The target is a DUF2493 domain-containing protein from a Nitrospiraceae bacterium, possibly just one domain of it.

Target sequence: MMWYLVSGSRDFPDESLVRETIRRVVQSTDTLLHGGARGVDTWCAEEAKQCGATVLHRPARWETYGRSAGMQRNTDMLKEVVEQADPYHVFLFWDGQSRGTAHMLLMVRKRKLPHTLILPE

Starting design, an 85-residue minibinder: QVFSAEAWEFAKEMKEEIDELLAETPEEDVPEEDKAIIKSEVQMAVDLAREGSFTLKELKQLKKMFKSQIEDTAEENRKARAAQQ

Folding the sequences together gives this model.
């Protein structure tokens, strides 16, 4: 049983790349954790559901954290997967511009966590 | 991880460029606490590049993102001040 944390740019341009990546790796016994943003998060959640996997949604708490809610949610998801899952993997789909996905990339690499970064072609 | 001297040099040049851009940007356009956060993230990228944990392509994308973030924040604040005339 594997946990996958997915994060990505809301405007990532290659939907089929995201869906094919997830479909190739996710099995029905796995868990996918995502933040519920449009684009990457939604595409990953849909593919994981089609595979029969458990899908966990962690929405940002905008009323509590305001404009930092997305970053806080991402930090909390990373902490959750590190503390709760063995094994796990982080997929980052980054358009080269979004700050949130770039921040996740920096945190993941500083902590040397297992991950794959996917950029558009 | 594979060290690249080219990536390492690019990361150092990126830091110099971003530091200069922030120094030239008035606090009213980008608050000092936002500048500190950006500087911390840039330094983290430099440290990771020194360890071979970023490719040149990835660092080029990070530089574009950092510059875009500073420019967008500054423009939003300038527009907000102008709207309060």
């Amino acid at each position: 049983m594997m946990w996958y944390l997915v994060s990505g740019s809301r405007d990532f341009p290659d939907e089929s790349l995201v869906r094919e990546t997830i479909r190739r790796v996710v099995q029905s016994t796995d868990t996918l954790l995502h933040g519920g943003a449009r684009g990457v998060d939604t595409w990953c959640a849909e593919e994981a559901k089609q595979c029969g996997a458990t899908v966990l949604h962690r929405p940002a708490r905008w009323e509590t954290y305001g404009r930092s809610a997305g970053m806080q949610r991402n930090t909390d998801m990373l902490k959750e997967v590190v503390e709760q899952a063995d094994p796990y993997h982080v997929f980052l789909f980054w358009d080269g511009q979004s700050r949130g996905t770039a921040h996740m990339l920096l945190m993941v690499r500083k902590r040397k966590l297992p991950h794959t970064l996917i950029l558009p072609e | 991880q594979v060290f690249s001297a080219e990536a390492w040099e690019f990361a150092k040049e990126m830091k110099e460029e971003i530091d200069e851009l922030l120094a030239e940007t008035p606090e009213e356009d980008v608050p000092e606490e936002d500048k500190a956060i950006i500087k911390s993230e840039v330094q983290m990228a430099v440290d990771l590049a020194r360890e071979g944990s970023f490719t040149l392509k990835e660092l080029k994308q990070l530089k574009k993102m950092f510059k875009s973030q500073i420019e967008d924040t500054a423009e939003e604040n300038r527009k907000a001040r102008a709207a309060q005339q």

The site on the target combines helical residues (M71, R99, A102, H103, L106, R109, K110), strand residues (W94, L117) and loops (R67, G96 to S98, K112, L119), so basic side chains surround a hydrophobic patch. The binder meets it with helices 2 and 3 and the loop between them. Its E41, E51 and E58 start out in salt bridges with target R99, K112 and R109, respectively.

All structures and binding effects here are computed, so treat them as reasonable guesses rather than measurements. Each trial mutates the current lead, initially the starting design, and is compared with it.

## Trial 1

After E41V+M44I+Q61V, predicted binding deteriorates. On binder helix 2, V41 cannot make glutamate's salt bridge to target R99, and I44 keeps target L106 but no longer reaches K110. On helix 3, V61 still lies against target W94 and G96, while binder Q69 loses its hydrogen bond to R99. Weaker engagement of that arginine may contribute, though the mutations cannot be separated.

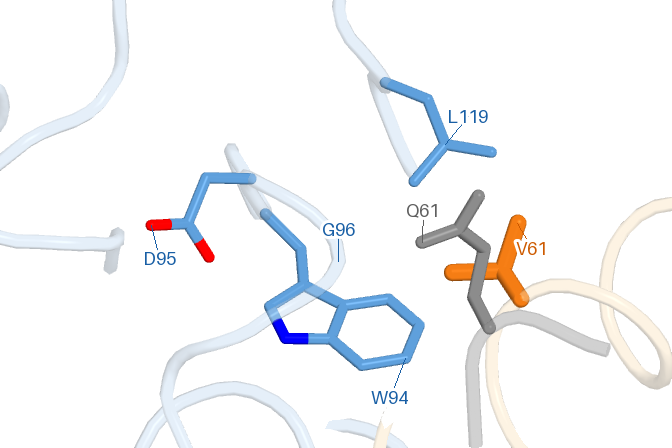
Q61V near target W94, G96 and L119, with the old side chain gray, the new one orange and target residues blue. Dashes in these pictures mark polar contacts in a single prediction; the description keeps to bonds found in a majority of the models.

## Trial 2

I37V+E41K makes predicted binding about the same. Binder V37 gives up a marginal touch on target R99. K41 loses the salt bridge there but rests against target H103 and L106. Since even charge reversal is tolerated, packing by a long side chain may be able to stand in for the ion pair.

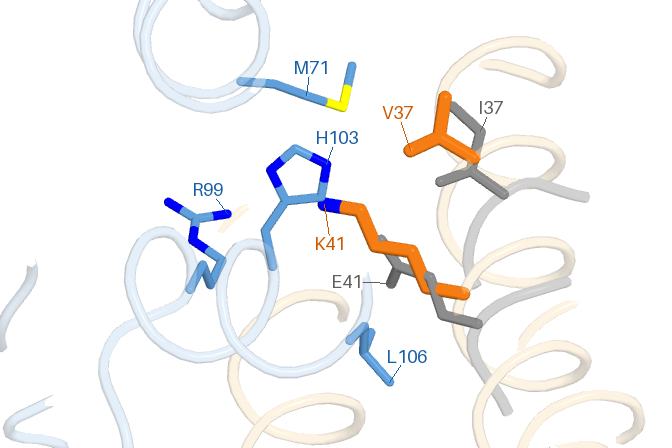
E41K and I37V with target M71, R99, H103 and L106.

## Trial 3

Here the binder carries E41K+M65Q and is predicted to underperform the current lead badly, with no reliable docking. Binder M65, on helix 3, had been lying against target W94, Q97 and R99. Because E41K was tolerated alongside I37V, suspicion falls on glutamine, which is probably too polar to replace methionine here.

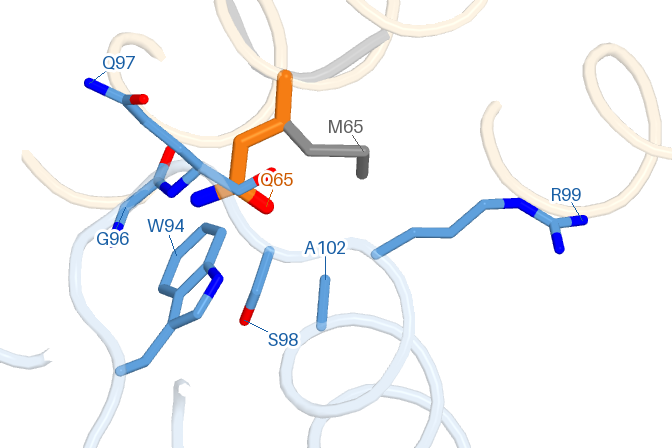
M65Q overlaid on the current lead's pose, near target W94, Q97, R99 and A102.

## Trial 4

In silico, I37S+Q69Y+T73V should raise affinity. Binder S37 hydrogen-bonds to target R99, which isoleucine only grazed. On helix 3, Y69 keeps glutamine's hydrogen bond and packing with that arginine, now using an aromatic side chain, while position 73 makes no steady contact before or after. Binder Q61 also gains a hydrogen bond to the target G96 backbone.

A better fit around R99 is a plausible cause. All three mutations carry forward into the current lead.

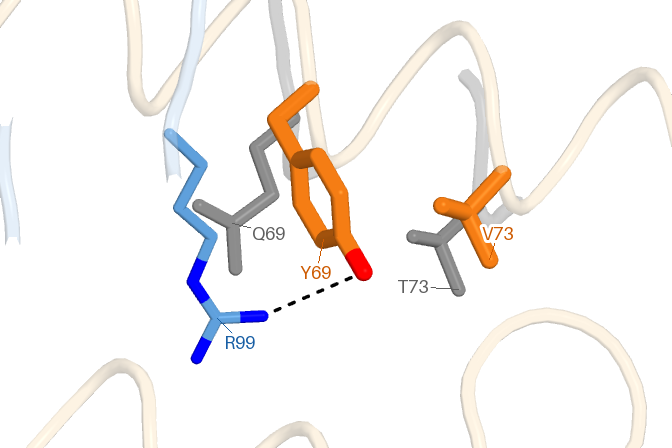
Q69Y and T73V with target R99.

## Trial 5

For E41S+L62F, the forecast is that binding worsens sharply. Binder L62, on helix 3, packed only against target W94, whereas F62 also reaches A102, L105 and L106. Meanwhile, S41 is too short to hold target R99 or H103. The extra hydrophobic contact either fails to cover that loss or crowds the interface.

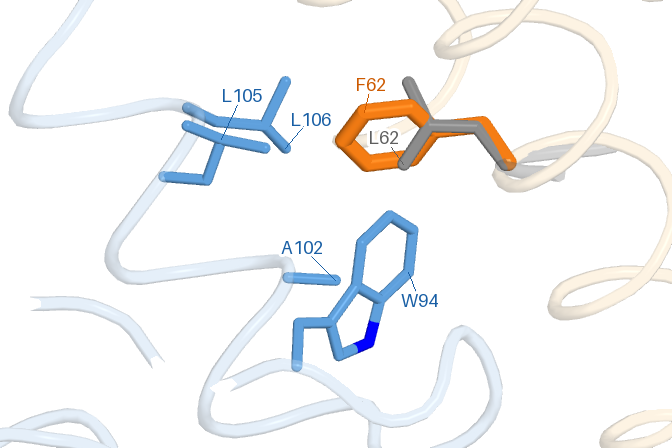
L62F with target W94, A102, L105 and L106.

## Trial 6

The call on E41A+Q61N+K64Y is a large predicted affinity loss. Binder A41 abandons target R99 and H103, and the shorter N61 drops the hydrogen bond to the target G96 backbone. Binder S37 also lets go of R99. Y64, on helix 3, finds a new contact with target Q97, apparently too little to offset the lost polar interactions.

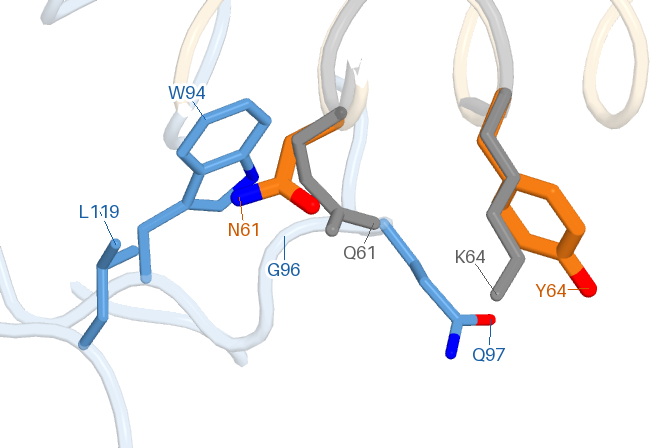
Q61N and K64Y with target W94, G96, Q97 and L119.

## Trial 7

With F54L+Q61L, modelled binding improves. Binder L61 gives up the hydrogen bond to target G96 but packs against W94, G96 and now L119, a nonpolar surface suited to leucine. In the binder's loop, L54 only brushes target L106 and R109, where phenylalanine packed against both and L105.

The wider reach at 61 is the more obvious explanation, but neither mutation is tested alone. Both join the current lead.

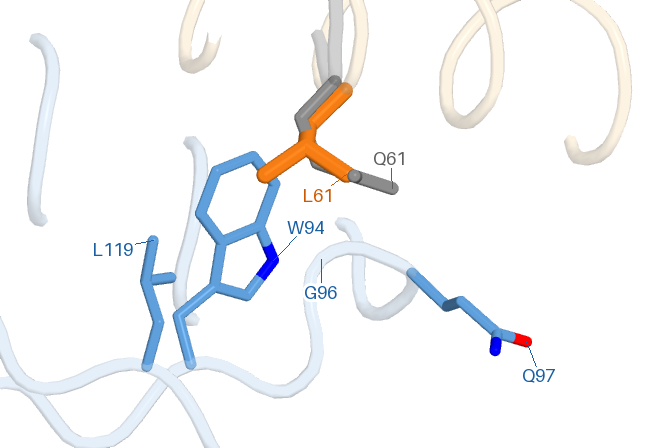
Q61L with target W94, G96, Q97 and L119.

## Trial 8

K57R+E58F makes predicted binding much weaker. On binder helix 3, F58 trades the salt bridge with target R109 for packing against R109, L117 and L119, and binder L61 loses its own contact with L119. Position 57 only skims that leucine either way. The bulky ring may be disturbing a corner that was already well filled.

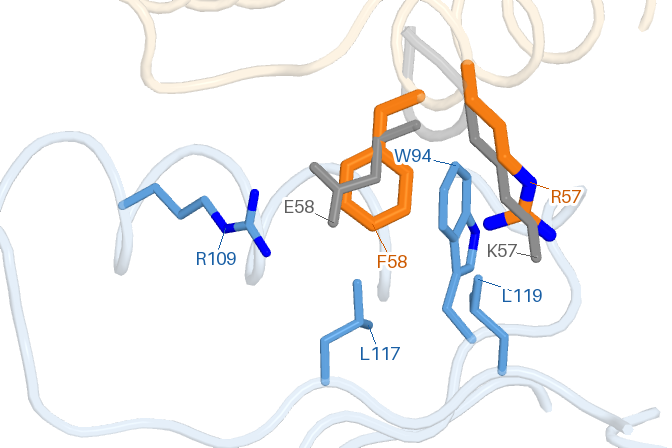
E58F and K57R with target W94, R109, L117 and L119.

## Trial 9

This binder carries E9A+S40D+E41D and roughly matches the current lead in predicted binding. Binder positions 9 (helix 1) and 40 (helix 2) have no steady target contact before or after. D41 keeps the salt bridge to target R99 and packs against L106 instead of H103, so the shorter acid seems adequate. A tie leaves the current lead in place.

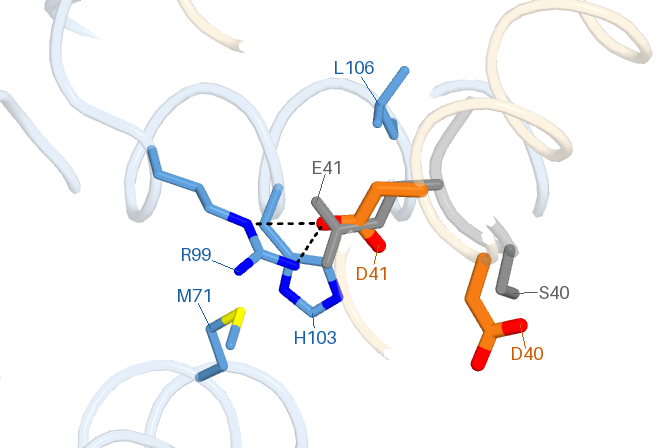
E41D and S40D with target M71, R99, H103 and L106.

## Trial 10

In silico, E58K+L62I+Y69V should lower affinity substantially, and no convincing complex emerges. Binder K58 puts a positive charge where glutamate paired with target R109. V69 cannot supply tyrosine's hydrogen bond to target R99, and I62 reshapes a side chain that sat against target W94. Any of these could be responsible.

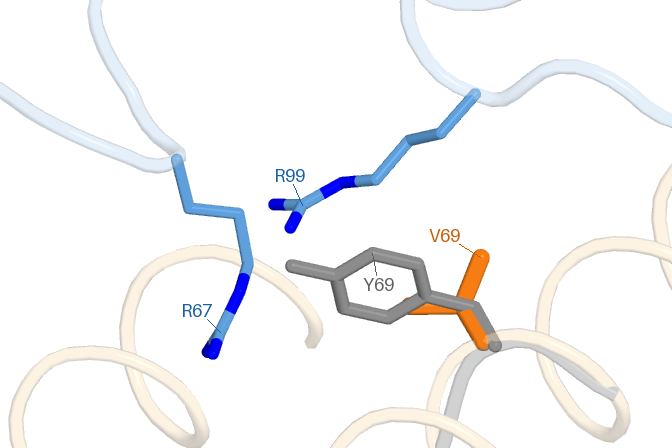
Y69V overlaid on the current lead's pose, with target R67 and R99.

## Trial 11

With Q1A+L48Y, the expectation is that binding worsens a great deal. The binder's first residue loses only a faint contact with target R109. On helix 2, L48 nestled against target L106, R109 and K110, but tyrosine no longer packs on R109. Binder M44 also loses target K110, and binder E51 its salt bridge to K112. The larger ring probably unsettles this end of the helix.

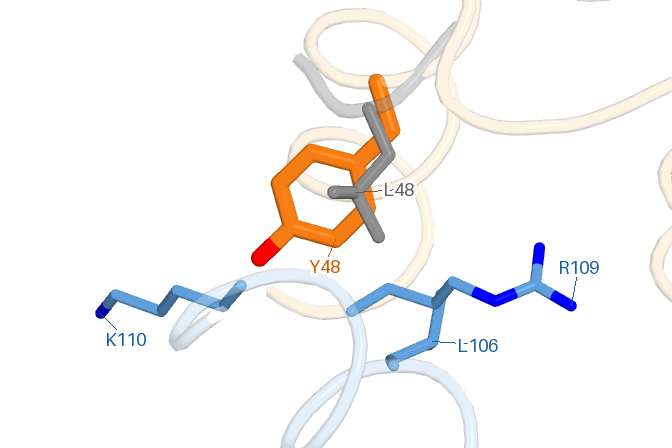
L48Y with target L106, R109 and K110.

## Trial 12

E41A+L61I+E76D comes out as a predicted affinity loss. Binder A41 again releases target R99 and H103. I61 keeps target W94 and G96 but misses L119, suggesting that shape matters as well as hydrophobicity. Farther along helix 3, D76 loses the salt bridge that glutamate made with target R67, although binder D34 now pairs with that arginine.

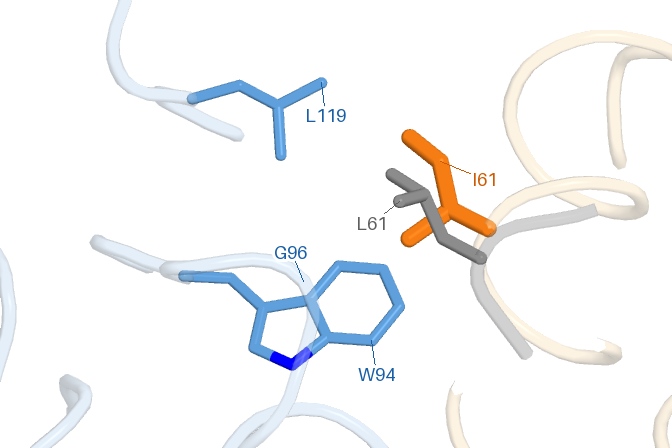
L61I with target W94, G96 and L119.

## Trial 13

After E41P+A45L+L48W, predicted binding deteriorates severely, leaving no trustworthy pose. All three mutations sit in binder helix 2. Proline removes the acid facing target R99 and tends to kink helices. L45 and W48 add bulk where alanine and leucine faced target L106, so crowding is also plausible.

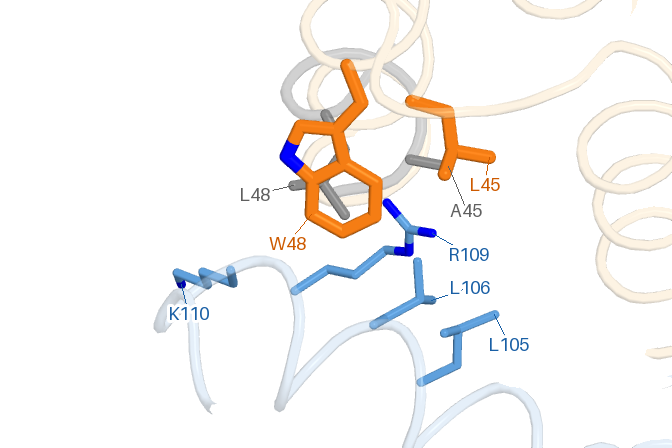
L48W and A45L with target L105, L106, R109 and K110.

## Trial 14

L48K+Y69L+E76L makes predicted binding far weaker, and the model cannot place the binder with confidence. Binder K48 brings a positive charge to leucine's place beside target R109 and K110. L69 cannot hydrogen-bond to target R99, nor can L76 form a salt bridge with target R67. The damage may be shared across these sites.

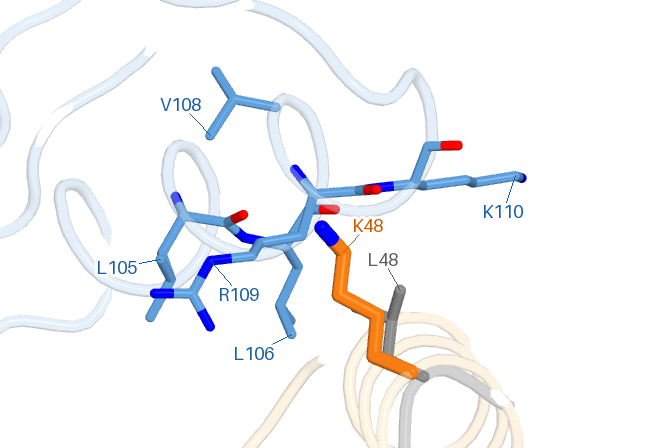
L48K overlaid on the current lead's pose, near target L106, R109 and K110.

## Trial 15

Carrying L54M+E58I, the binder is predicted to perform about as well as the current lead. Binder I58 loses the salt bridge to target R109 but packs against W94 and L117, while M54 settles against R109 from the loop. That salt bridge therefore looks replaceable, perhaps because the pair offers compensating packing without a bulky ring.

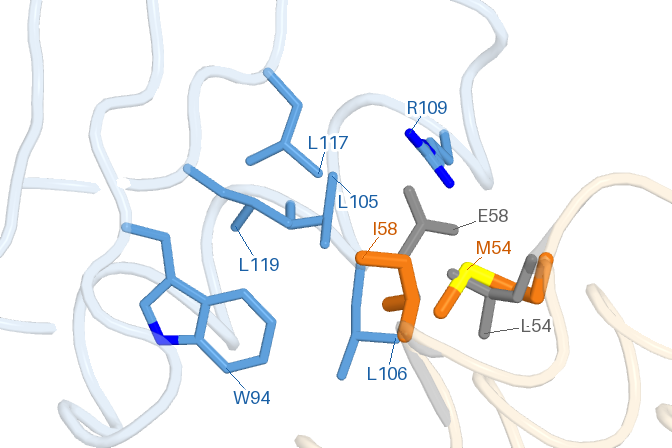
E58I and L54M with target W94, L106, R109 and L117.

## Trial 16

In silico, I38L+E41L+E58K should lower affinity markedly, and no dependable binding mode is found. Binder I38, on helix 2, had only slight contact with target R99. L41 and K58 remove the acids paired with target R99 and R109 at the same time. As in trial 10, lysine at 58 may also repel R109.

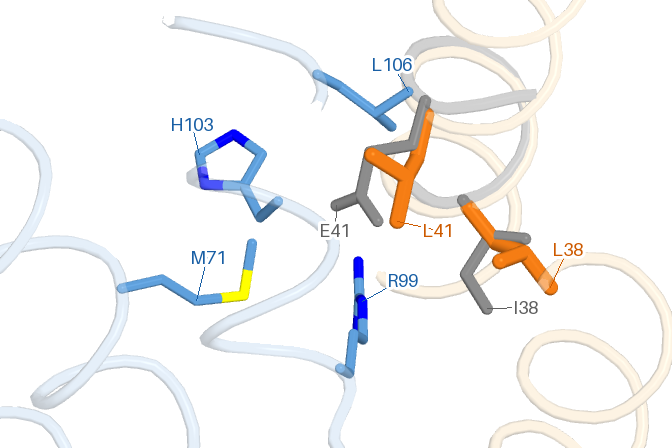
E41L and I38L overlaid on the current lead's pose, with target M71, R99, H103 and L106.

## Trial 17

For E41Q+Y69W+V73T, the prediction is that binding holds. Binder Q41 loses the salt bridge to target R99 but packs against H103 and L106, much as lysine did. W69 drops tyrosine's hydrogen bond yet lies against target R99 and M71, and position 73 stays peripheral. Binder S37 loses its hydrogen bond too, so packing may be making up for the missing polar contacts.

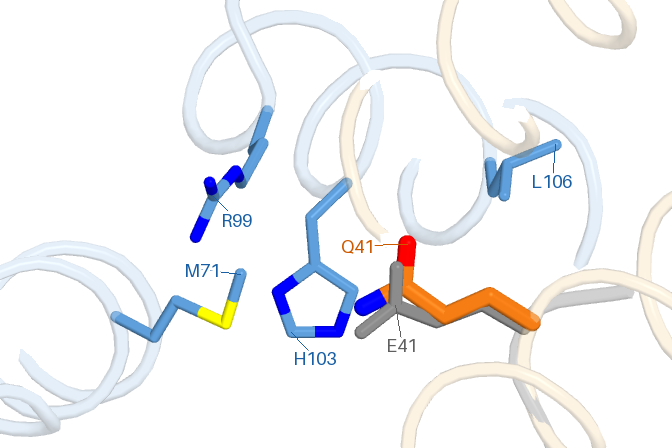
E41Q with target M71, R99, H103 and L106.

## Trial 18

The call on E41W+S53W+L54E is a steep predicted drop in affinity. In the binder's loop, W53 keeps serine's backbone hydrogen bond to target R109, and E54 adds a salt bridge there. W41 packs against target M71, R99 and H103, but its own salt bridge to R99 and the hydrogen bonds from binder S37 and Y69 are gone. Binder D72 pairs with R99 instead. Tryptophan may disrupt the arginine's surroundings, though the loop mutations could also be costly.

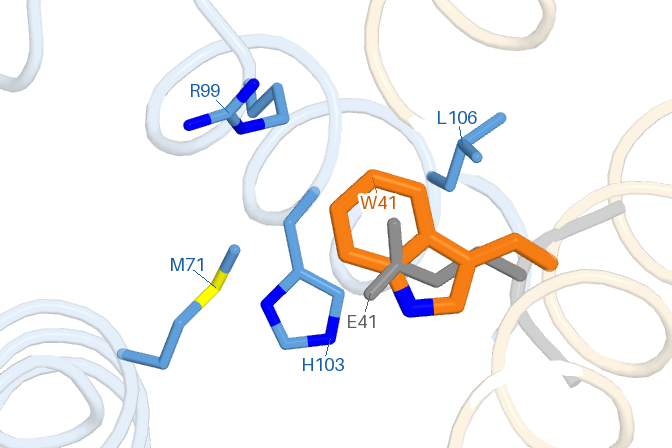
E41W with target M71, R99, H103 and L106.

## What the target wants

The best design overall comes from trial 7 and carries I37S+F54L+Q61L+Q69Y+T73V. It is predicted to bind far better than the start, with a confidently modelled interface.

Final design: QVFSAEAWEFAKEMKEEIDELLAETPEEDVPEEDKASIKSEVQMAVDLAREGSLTLKELKLLKKMFKSYIEDVAEENRKARAAQQ

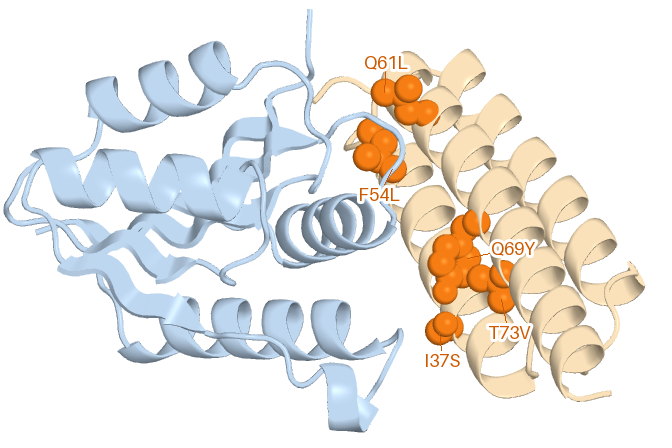
The final complex, with the target pale blue, the binder pale orange and side chains that differ from the start as orange spheres.

The predictions favor surrounding target R99 with binder D34, S37, E41 and Y69. Position 41 appears to want an acid or a long polar side chain, while 69 suits an aromatic ring. Other binder anchors are E51 to target K112, E76 to R67 and the backbone of 53 to R109. Binder E58 also pairs with R109, though isoleucine is tolerated there alongside M54.

For the nonpolar surface, the predictions favor leucine and methionine: binder M44 and L48 over target L106 and K110, L61 and L62 against W94, and M65 beside Q97 and R99. At 61, leucine is the only residue tried that packs against target L119.

They disfavor alanine, serine, proline or hydrophobic residues at binder 41, lysine or aromatics at 48 and 58, aliphatic residues at 69, and probably glutamine at 65. Every mutation was tested in combination, so these preferences are inferences, with the repeated patterns deserving the most weight.